# Reading an acidic, greasy helical epitope: VH/VL substitutions against a disulfide oxidoreductase

The target is a disulfide oxidoreductase from a candidate-phylum bacterium, and the sequence here may be just one domain of it. The chemical problem is a mixed surface. Acidic side chains (Glu47, Asp56, Glu57, Glu58, Glu61) sit close to nonpolar ones (Phe30, Phe38, Ile51, Ile55), with Gly31 and Gly53 offering exposed backbone. A binder has to answer charge and grease within a small area.

The structures and the binding changes below all come from computational modelling; none of them has been observed in an experiment.

Target: MSKIKKITKESNIAEIVNEHPEVVEVLTAFGLHCVGCFASAFDTIGEGAQIHGMIDEEIDEMIKEANKVLRRRDS

Starting antibody Fv: VH: EVKLVESGGGLVQPGGSLKLSCATSGFTIFEDRTYWVRQNSEKRLEWVAFITQGARRIFYADIVKGRFTISRDNAKNTLYLQMSRLKSEDTAMYYCTRREQPIFIGGKLKQRDGDWGQGTLVTVSA VL: DIQMTQTTSSLSASLGDRVTISCRASQDVNKRLNWYQQKPDGTVKLLIFYATLLASGVPSRFSGSGSGTDYSLTISNLEQEDIATYFCQQRQRKSMTFGGGTKLEIL

Structure prediction before any mutation:
Amino acid sequence: MSKIKKITKESNIAEIVNEHPEVVEVLTAFGLHCVGCFASAFDTIGEGAQIHGMIDEEIDEMIKEANKVLRRRDS
Amino acid sequence: EVKLVESGGGLVQPGGSLKLSCATSGFTIFEDRTYWVRQNSEKRLEWVAFITQGARRIFYADIVKGRFTISRDNAKNTLYLQMSRLKSEDTAMYYCTRREQPIFIGGKLKQRDGDWGQGTLVTVSA
Amino acid sequence: DIQMTQTTSSLSASLGDRVTISCRASQDVNKRLNWYQQKPDGTVKLLIFYATLLASGVPSRFSGSGSGTDYSLTISNLEQEDIATYFCQQRQRKSMTFGGGTKLEIL
Repeated sequence: MSKIKKITKESNIAEIVNEHPEVVEVLTAFGLHCVGCFASAFDTIGEGAQIHGMIDEEIDEMIKEANKVLRRRDS
Repeated sequence: EVKLVESGGGLVQPGGSLKLSCATSGFTIFEDRTYWVRQNSEKRLEWVAFITQGARRIFYADIVKGRFTISRDNAKNTLYLQMSRLKSEDTAMYYCTRREQPIFIGGKLKQRDGDWGQGTLVTVSA
Repeated sequence: DIQMTQTTSSLSASLGDRVTISCRASQDVNKRLNWYQQKPDGTVKLLIFYATLLASGVPSRFSGSGSGTDYSLTISNLEQEDIATYFCQQRQRKSMTFGGGTKLEIL
């Protein structure tokens, strides 16, 4: 298990890219293409999503889906 | 070149129905966030309906919920707005538009053009 | 729901002037704020997104500023083509509320 136990808007993008490629797939499915590209420009998932024009309701759903994927790695 | 062309507007009585179309080219509508916005005679802008990338979610403004349905035909690259039980306050110019996805150019974040169609007029009058 | 207020509905200025158009949100919108230009023929263009970032193809004489609840659009060195109505919009919540608009006229 990486040091990320729960994904939030404040979660660090670079840590997710490096440690949880399965979560990156969720981000891409919600329209955050080239997550590695914007990891160098933004610190957090929330900021990256906001600049991509996602409203809070979309971001909340993305975070929920990301945590479902993360929990599948935990027993 | 991105183009959005609305059609299907017209004069309709209260309680009636209309289906608006937005023919698009220059982008793929299933890969973008697209929506309908309306402008009334007082020039007030209101968003109406919004469909997310891959149709994962559909959102409606509260004042149209249950009466309007947004949809799309990916093969025809066309966005639709089915309007039912129309009211006088639905009279407006209806625009389709897309949420531009940012891109990196020279290491800087840039948003592409925020493209709107020319609009189609819906008049609801007895 | 988030209300967006543009208290100035109409502005007059001269060619070459600098003007500032204000927009206030009823709650913090975290820089999730767009500015649009609507020309007299009805054509609408995105000018500014994320409060401060210029949309593609927009002249550098346009700039956005602000945070929290208070935002501004500044137009420097006004040109004839800048005759338009300018709208702010919040992109924080699904209501995606627009301001009432500020009509700019050039004397």

Numbering runs sequentially along each chain, so it won't match the usual antibody schemes. In the starting model, VH Arg33 and Arg99 pair with target Glu58, VH Arg57 with Glu61, VL Arg32 with Asp56 and VL Arg93 with Glu57. VH Phe104 lies against Cys37, Phe38 and Ala41. Each mutant is compared with the incumbent, the best design up to that point.

## 1. VL Gln92 to Lys

This CDR-L3 substitution is predicted to be helpful, and it becomes the incumbent. Gln92 hydrogen bonds to target Asp56 through both its backbone and its side chain. Lys92 keeps the backbone pairing and lays its side chain against Asp56. A likely reason is charge: a positive side chain suits an acidic neighbor better than a neutral amide does.

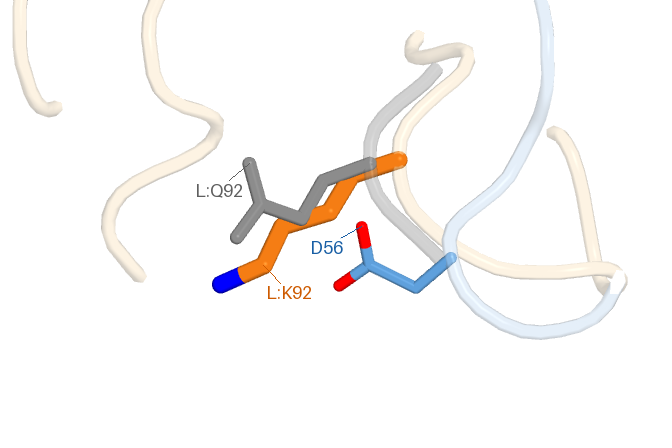
VL Gln92 to Lys, with the old side chain in gray, the new one in orange and target Asp56 in blue. Throughout, dashed lines are the polar contacts of just the one model drawn; only those that persist from model to model count as bonds in the text.

## 2. VH Phe50 to Asn, VH Phe104 to Val and VL Arg93 to Trp

Together, these three substitutions are predicted to be harmful, so the incumbent stays. VH Phe50 sits against target Ile55 and Glu58, while Asn50 makes no lasting contact. VH Val104 swaps Cys37 and Ala41 for Phe38. VL Trp93 gives up the salt bridge with Glu57 and only grazes Ile55, and neighboring VL Lys94 also loses its contacts with Glu57. Losing positive charge beside Glu57 may contribute, but the mutant can't assign blame to any one change.

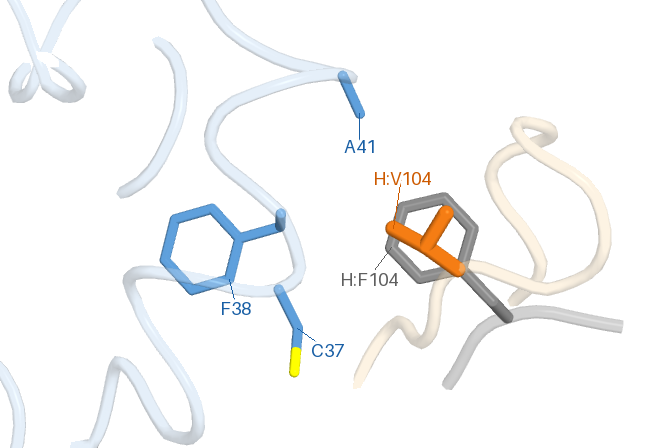
VH Phe104 to Val, with target Cys37, Phe38 and Ala41.

## 3. VL Ser95 to Asn

The model expects this one to be harmless, with no real change either way, and it is not carried forward. Neither Ser95 nor Asn95 holds a lasting contact with the target. The one recorded difference is elsewhere, where VH Leu109 loses its contact with target Ile51. Swapping one small polar residue for another away from the surface plausibly matters little.

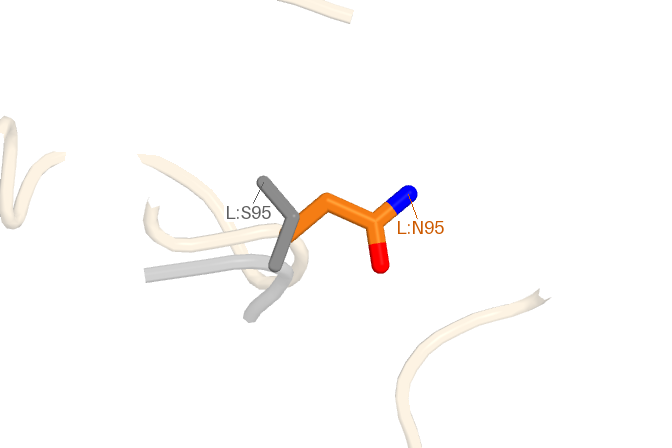
VL Ser95 to Asn, with no target residue close enough to be drawn.

## 4. VH Arg33 to Ile, VL Phe49 to Ile and VL Arg91 to Phe

As a set, these are predicted to be harmless, and the incumbent is kept. VH Arg33 loses its salt bridge with target Glu58, and Ile33 has only light contact with Phe30 and Glu58. VH Arg99 now pairs with Glu58 instead, which may offset that loss. VL residue 49 touches Ile51 lightly before and after. VL Phe91 settles against Gly53, where Arg91 had only brushed past. Gains and losses could be canceling here, but the set can't show which.

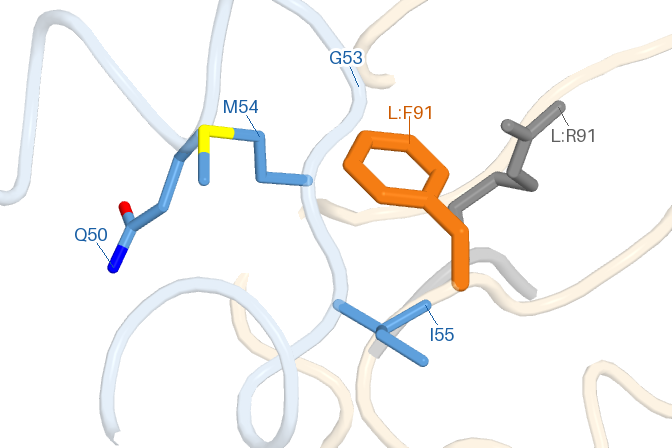
VL Arg91 to Phe in the triple mutant, with target Gln50, Gly53, Met54 and Ile55.

## 5. VL Arg91 to Phe

Tested alone, this CDR-L3 substitution is predicted to be helpful and joins the incumbent. Arg91 has only loose contact with target Gly53, Met54 and Ile55; Phe91 rests firmly against Gly53. Two other contacts appear as well: VH Arg33 hydrogen bonds to the backbone of Gly53, and VL Tyr50 to Gln50. The probable reason is that a large nonpolar side chain suits this spot better than a charged one with no acidic partner.

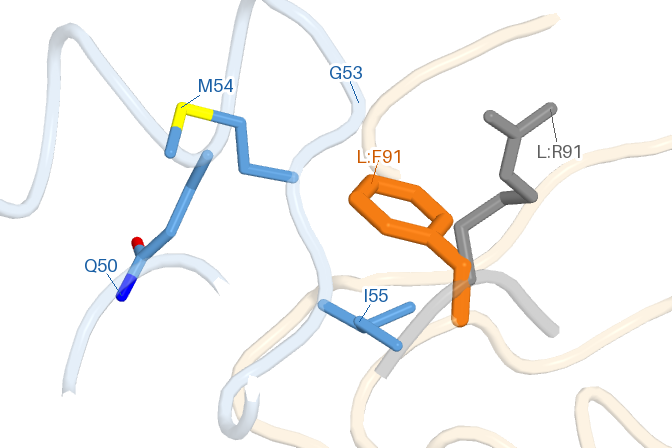
VL Arg91 to Phe as a single substitution, with target Gln50, Gly53, Met54 and Ile55.

## 6. VL Arg32 to Asn

Predicted to be harmless, this CDR-L1 substitution leaves the incumbent in place. Arg32 lies on target Gln50 and forms a salt bridge with Asp56. Asn32 keeps the Gln50 contact but has no charge to offer Asp56. In this mutant VL Lys92 forms that salt bridge, which may be why the loss costs so little.

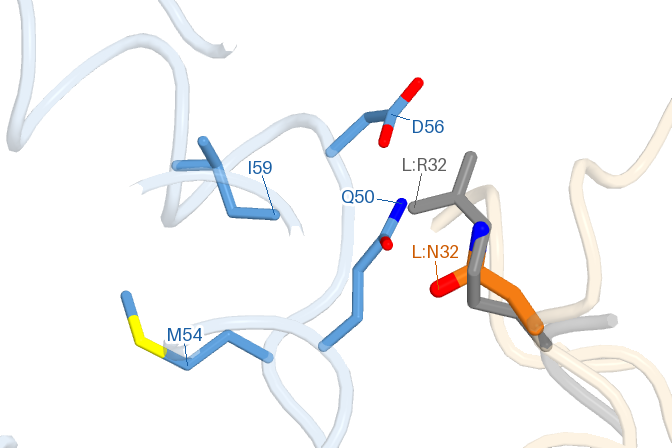
VL Arg32 to Asn, with target Gln50, Met54, Asp56 and Ile59.

## 7. VL Phe91 to Leu

Here the prediction is again harmless, and Phe91 stays. Leu91 retreats to light contact with target Gly53, Met54 and Ile55. The hydrogen bonds from VH Arg33 to the Gly53 backbone and from VL Tyr50 to Gln50 disappear, while VH Phe59 gains contact with Glu57. Leu is still nonpolar, which may be enough in this background.

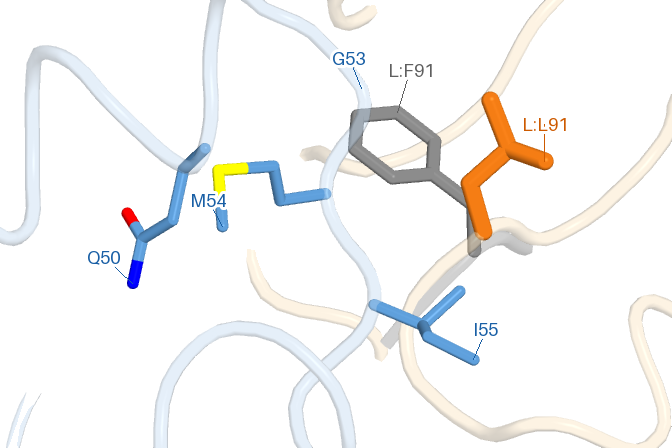
VL Phe91 to Leu, with target Gln50, Gly53, Met54 and Ile55.

## 8. VL Arg32 to Lys

Although it conserves charge, this substitution is predicted to be harmful and is dropped. Lys32 still touches target Gln50 and still pairs with Asp56, and VL Lys92 forms a salt bridge with Asp56 too. On paper nothing important is missing, so the contacts don't explain the result.

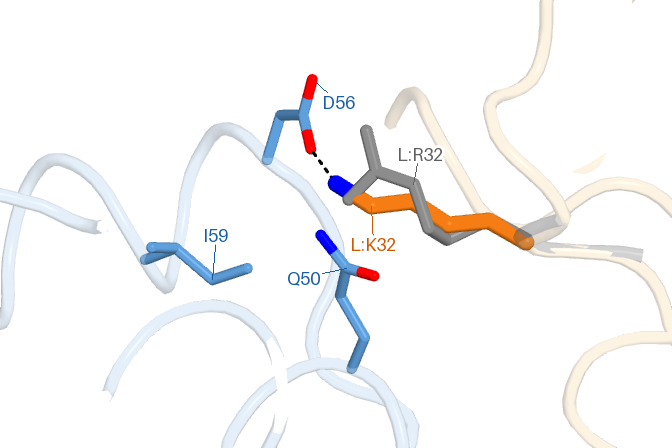
VL Arg32 to Lys, with target Gln50, Asp56 and Ile59.

## 9. VL Met96 to Val

A shorter side chain at this CDR-L3 position is predicted to be harmful, so Met96 remains. Met96 rests on target Ile55, which Val96 only skims. VL Arg93 also loses its contact with Asp56 and its salt bridge with Glu57, although VH Gln101 gains a hydrogen bond to the backbone of Gly31. The lost charge pairing at Glu57 is the more likely cost.

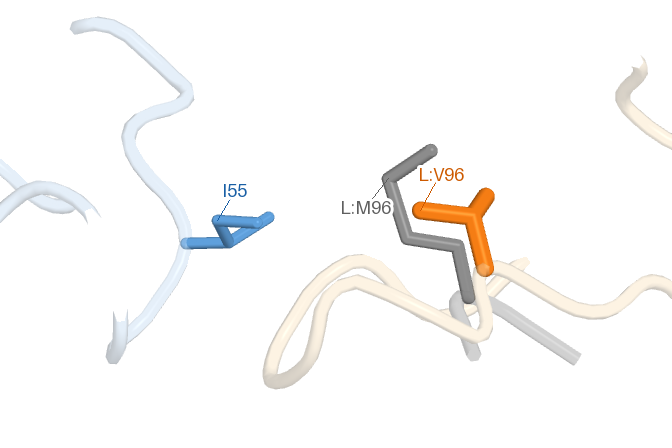
VL Met96 to Val, with target Ile55.

## 10. VH Ala55 to Ile, VL Arg32 to Ser and VL Met96 to Leu

This trio is predicted to be helpful, and all three substitutions enter the incumbent. VH residue 55 has no lasting target contact before or after. VL Ser32 replaces Arg32's salt bridge to Asp56 with a hydrogen bond to Gln50, and the backbone of VL Asn30 adds another to Gln50. VL Leu96 touches Ile55 only lightly. VH Arg33 gains contact with Gly53, and VH Thr52 with Glu58. A small polar residue may suit Gln50 well, but the gain belongs to the trio, not to any one member.

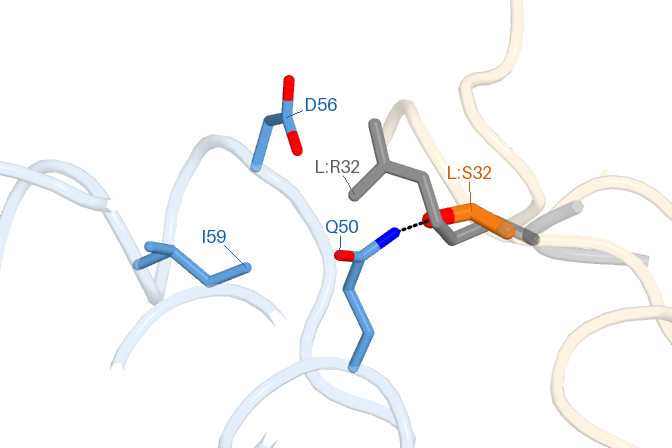
VL Arg32 to Ser, with target Gln50, Asp56 and Ile59.

## 11. VH Phe104 to Glu

Even this drastic change of character is predicted to be harmless, and the incumbent keeps Phe104. In the current model Phe104 has only slight contact with target Cys37 and Ser40, and Glu104 has the same. A side chain so lightly engaged can plausibly change polarity at little cost.

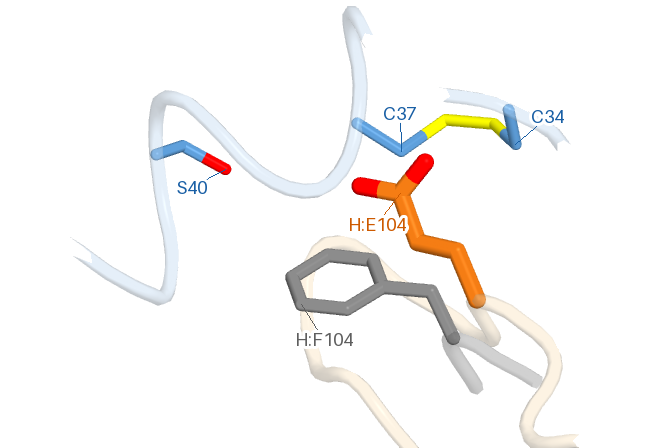
VH Phe104 to Glu, with target Cys34, Cys37 and Ser40.

## 12. VH Phe50 to Glu, VH Arg99 to Tyr and VL Phe91 to Asn

This combination is predicted to be harmful and goes no further. VH Glu50 places a negative charge near target Glu58. VH Tyr99 keeps the hydrogen bond to the backbone of Ile51 and adds contact with Ile51, His52 and Gly53. VL Asn91 loses Phe91's firm hold on Gln50 and Gly53. Repulsion between the two glutamates is a reasonable suspect, though the three effects can't be separated.

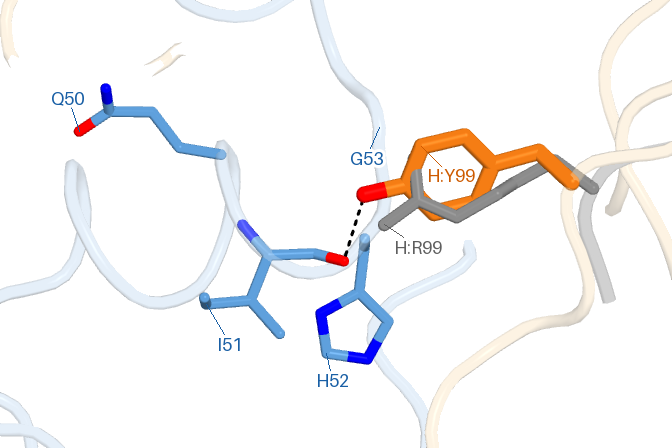
VH Arg99 to Tyr, with target Gln50, Ile51, His52 and Gly53.

## 13. VH Gln101 to Leu

For this CDR-H3 substitution the prediction is harmless, and Gln101 stays. Gln101 sits against target His52, whereas Leu101 sits against His33. One contact replaces another, which may be why the balance hardly moves.

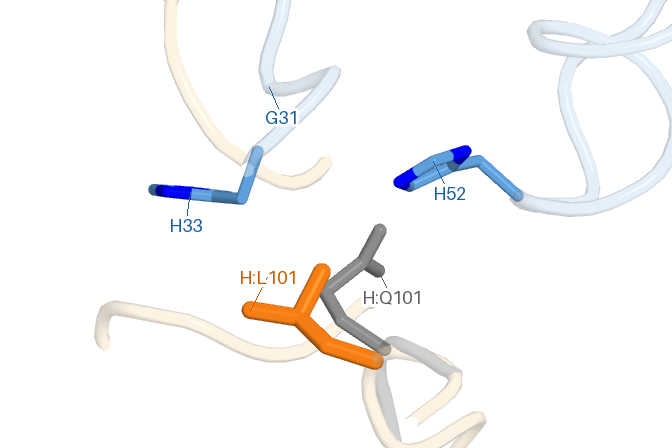
VH Gln101 to Leu, with target Gly31, His33 and His52.

## 14. VL Phe91 to Leu

Retested in the newer background, this substitution is predicted to be harmful, and Phe91 is retained. Phe91 now touches both target Gln50 and Gly53; Leu91 loses both and merely grazes Met54 and Ile55. The backbone hydrogen bond from VL Asn30 to Gln50 goes too, despite new contacts on Ile55 from VL Lys94 and Leu96. The larger aromatic side chain probably matters more here because it has more to hold.

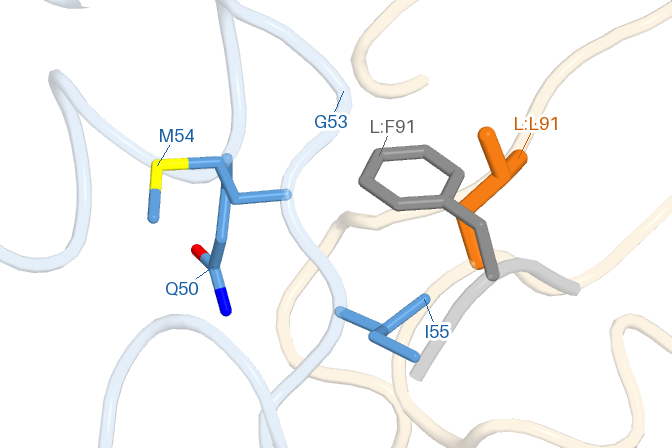
VL Phe91 to Leu in the later background, with target Gln50, Gly53, Met54 and Ile55.

## 15. VH Arg57 to Met

Removing this CDR-H2 charge is predicted to be harmless, and Arg57 stays in the incumbent. Arg57 forms a salt bridge with target Glu61. Met57 can't, but it lies against Glu58 and Glu61, and VH Phe59 gains contact with Glu57. The added contact may make up for the lost charge pair.

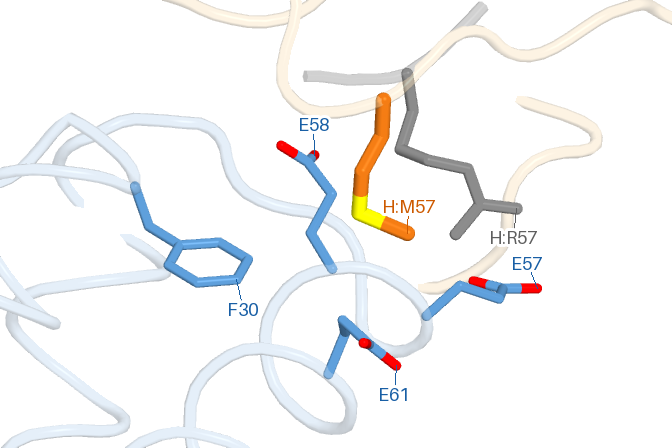
VH Arg57 to Met, with target Phe30, Glu57, Glu58 and Glu61.

## The final design

The best design is the incumbent from mutant 10. It carries VH Ala55 to Ile and VL Arg32 to Ser, Arg91 to Phe, Gln92 to Lys and Met96 to Leu, and is predicted to bind far better than the start.

Final design: VH: EVKLVESGGGLVQPGGSLKLSCATSGFTIFEDRTYWVRQNSEKRLEWVAFITQGIRRIFYADIVKGRFTISRDNAKNTLYLQMSRLKSEDTAMYYCTRREQPIFIGGKLKQRDGDWGQGTLVTVSA VL: DIQMTQTTSSLSASLGDRVTISCRASQDVNKSLNWYQQKPDGTVKLLIFYATLLASGVPSRFSGSGSGTDYSLTISNLEQEDIATYFCQQFKRKSLTFGGGTKLEIL

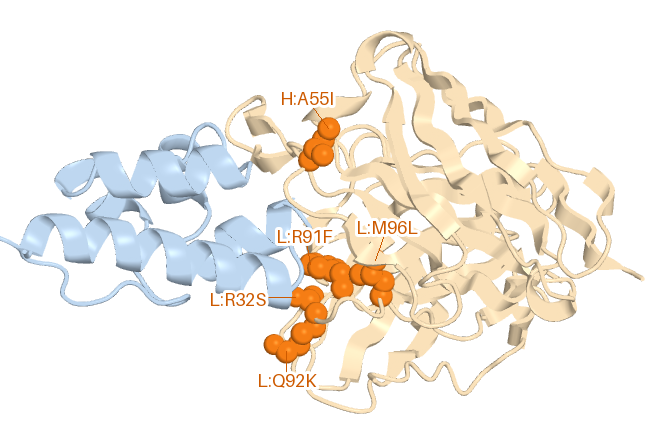
The whole final complex, with the target in pale blue, the binder in pale orange and the side chains that differ from the start as orange spheres.

## What this target wants from a binder

The predictions favor positive charge facing the acidic stretch, placed selectively. VL Lys92 beside Asp56 is the clearest case, even with target Lys9 nearby. VL Arg93 pairs with Glu57, and both mutants that lose this pairing are predicted to be worse, though other things change in each. VH Arg33 and Arg57 meet Glu58 and Glu61, yet replacing Arg57 alone looks tolerable.

VL position 91 favors a large nonpolar side chain against Gln50 and Gly53. Phe beats Arg, while Leu ranges from harmless to harmful depending on the background. At VL position 32, Asn is tolerated and Ser belongs to a helpful trio, so a positive charge isn't required; Lys is best avoided, for reasons the contacts don't reveal. At VL position 96, avoid Val; Leu is acceptable in the company tested.

In VH, be wary of polar or acidic replacements for Phe50 near Glu58, since both mutants carrying one do worse, though never in isolation. Positions 101 and 104 look more forgiving, as Leu and Glu respectively are predicted to be harmless there.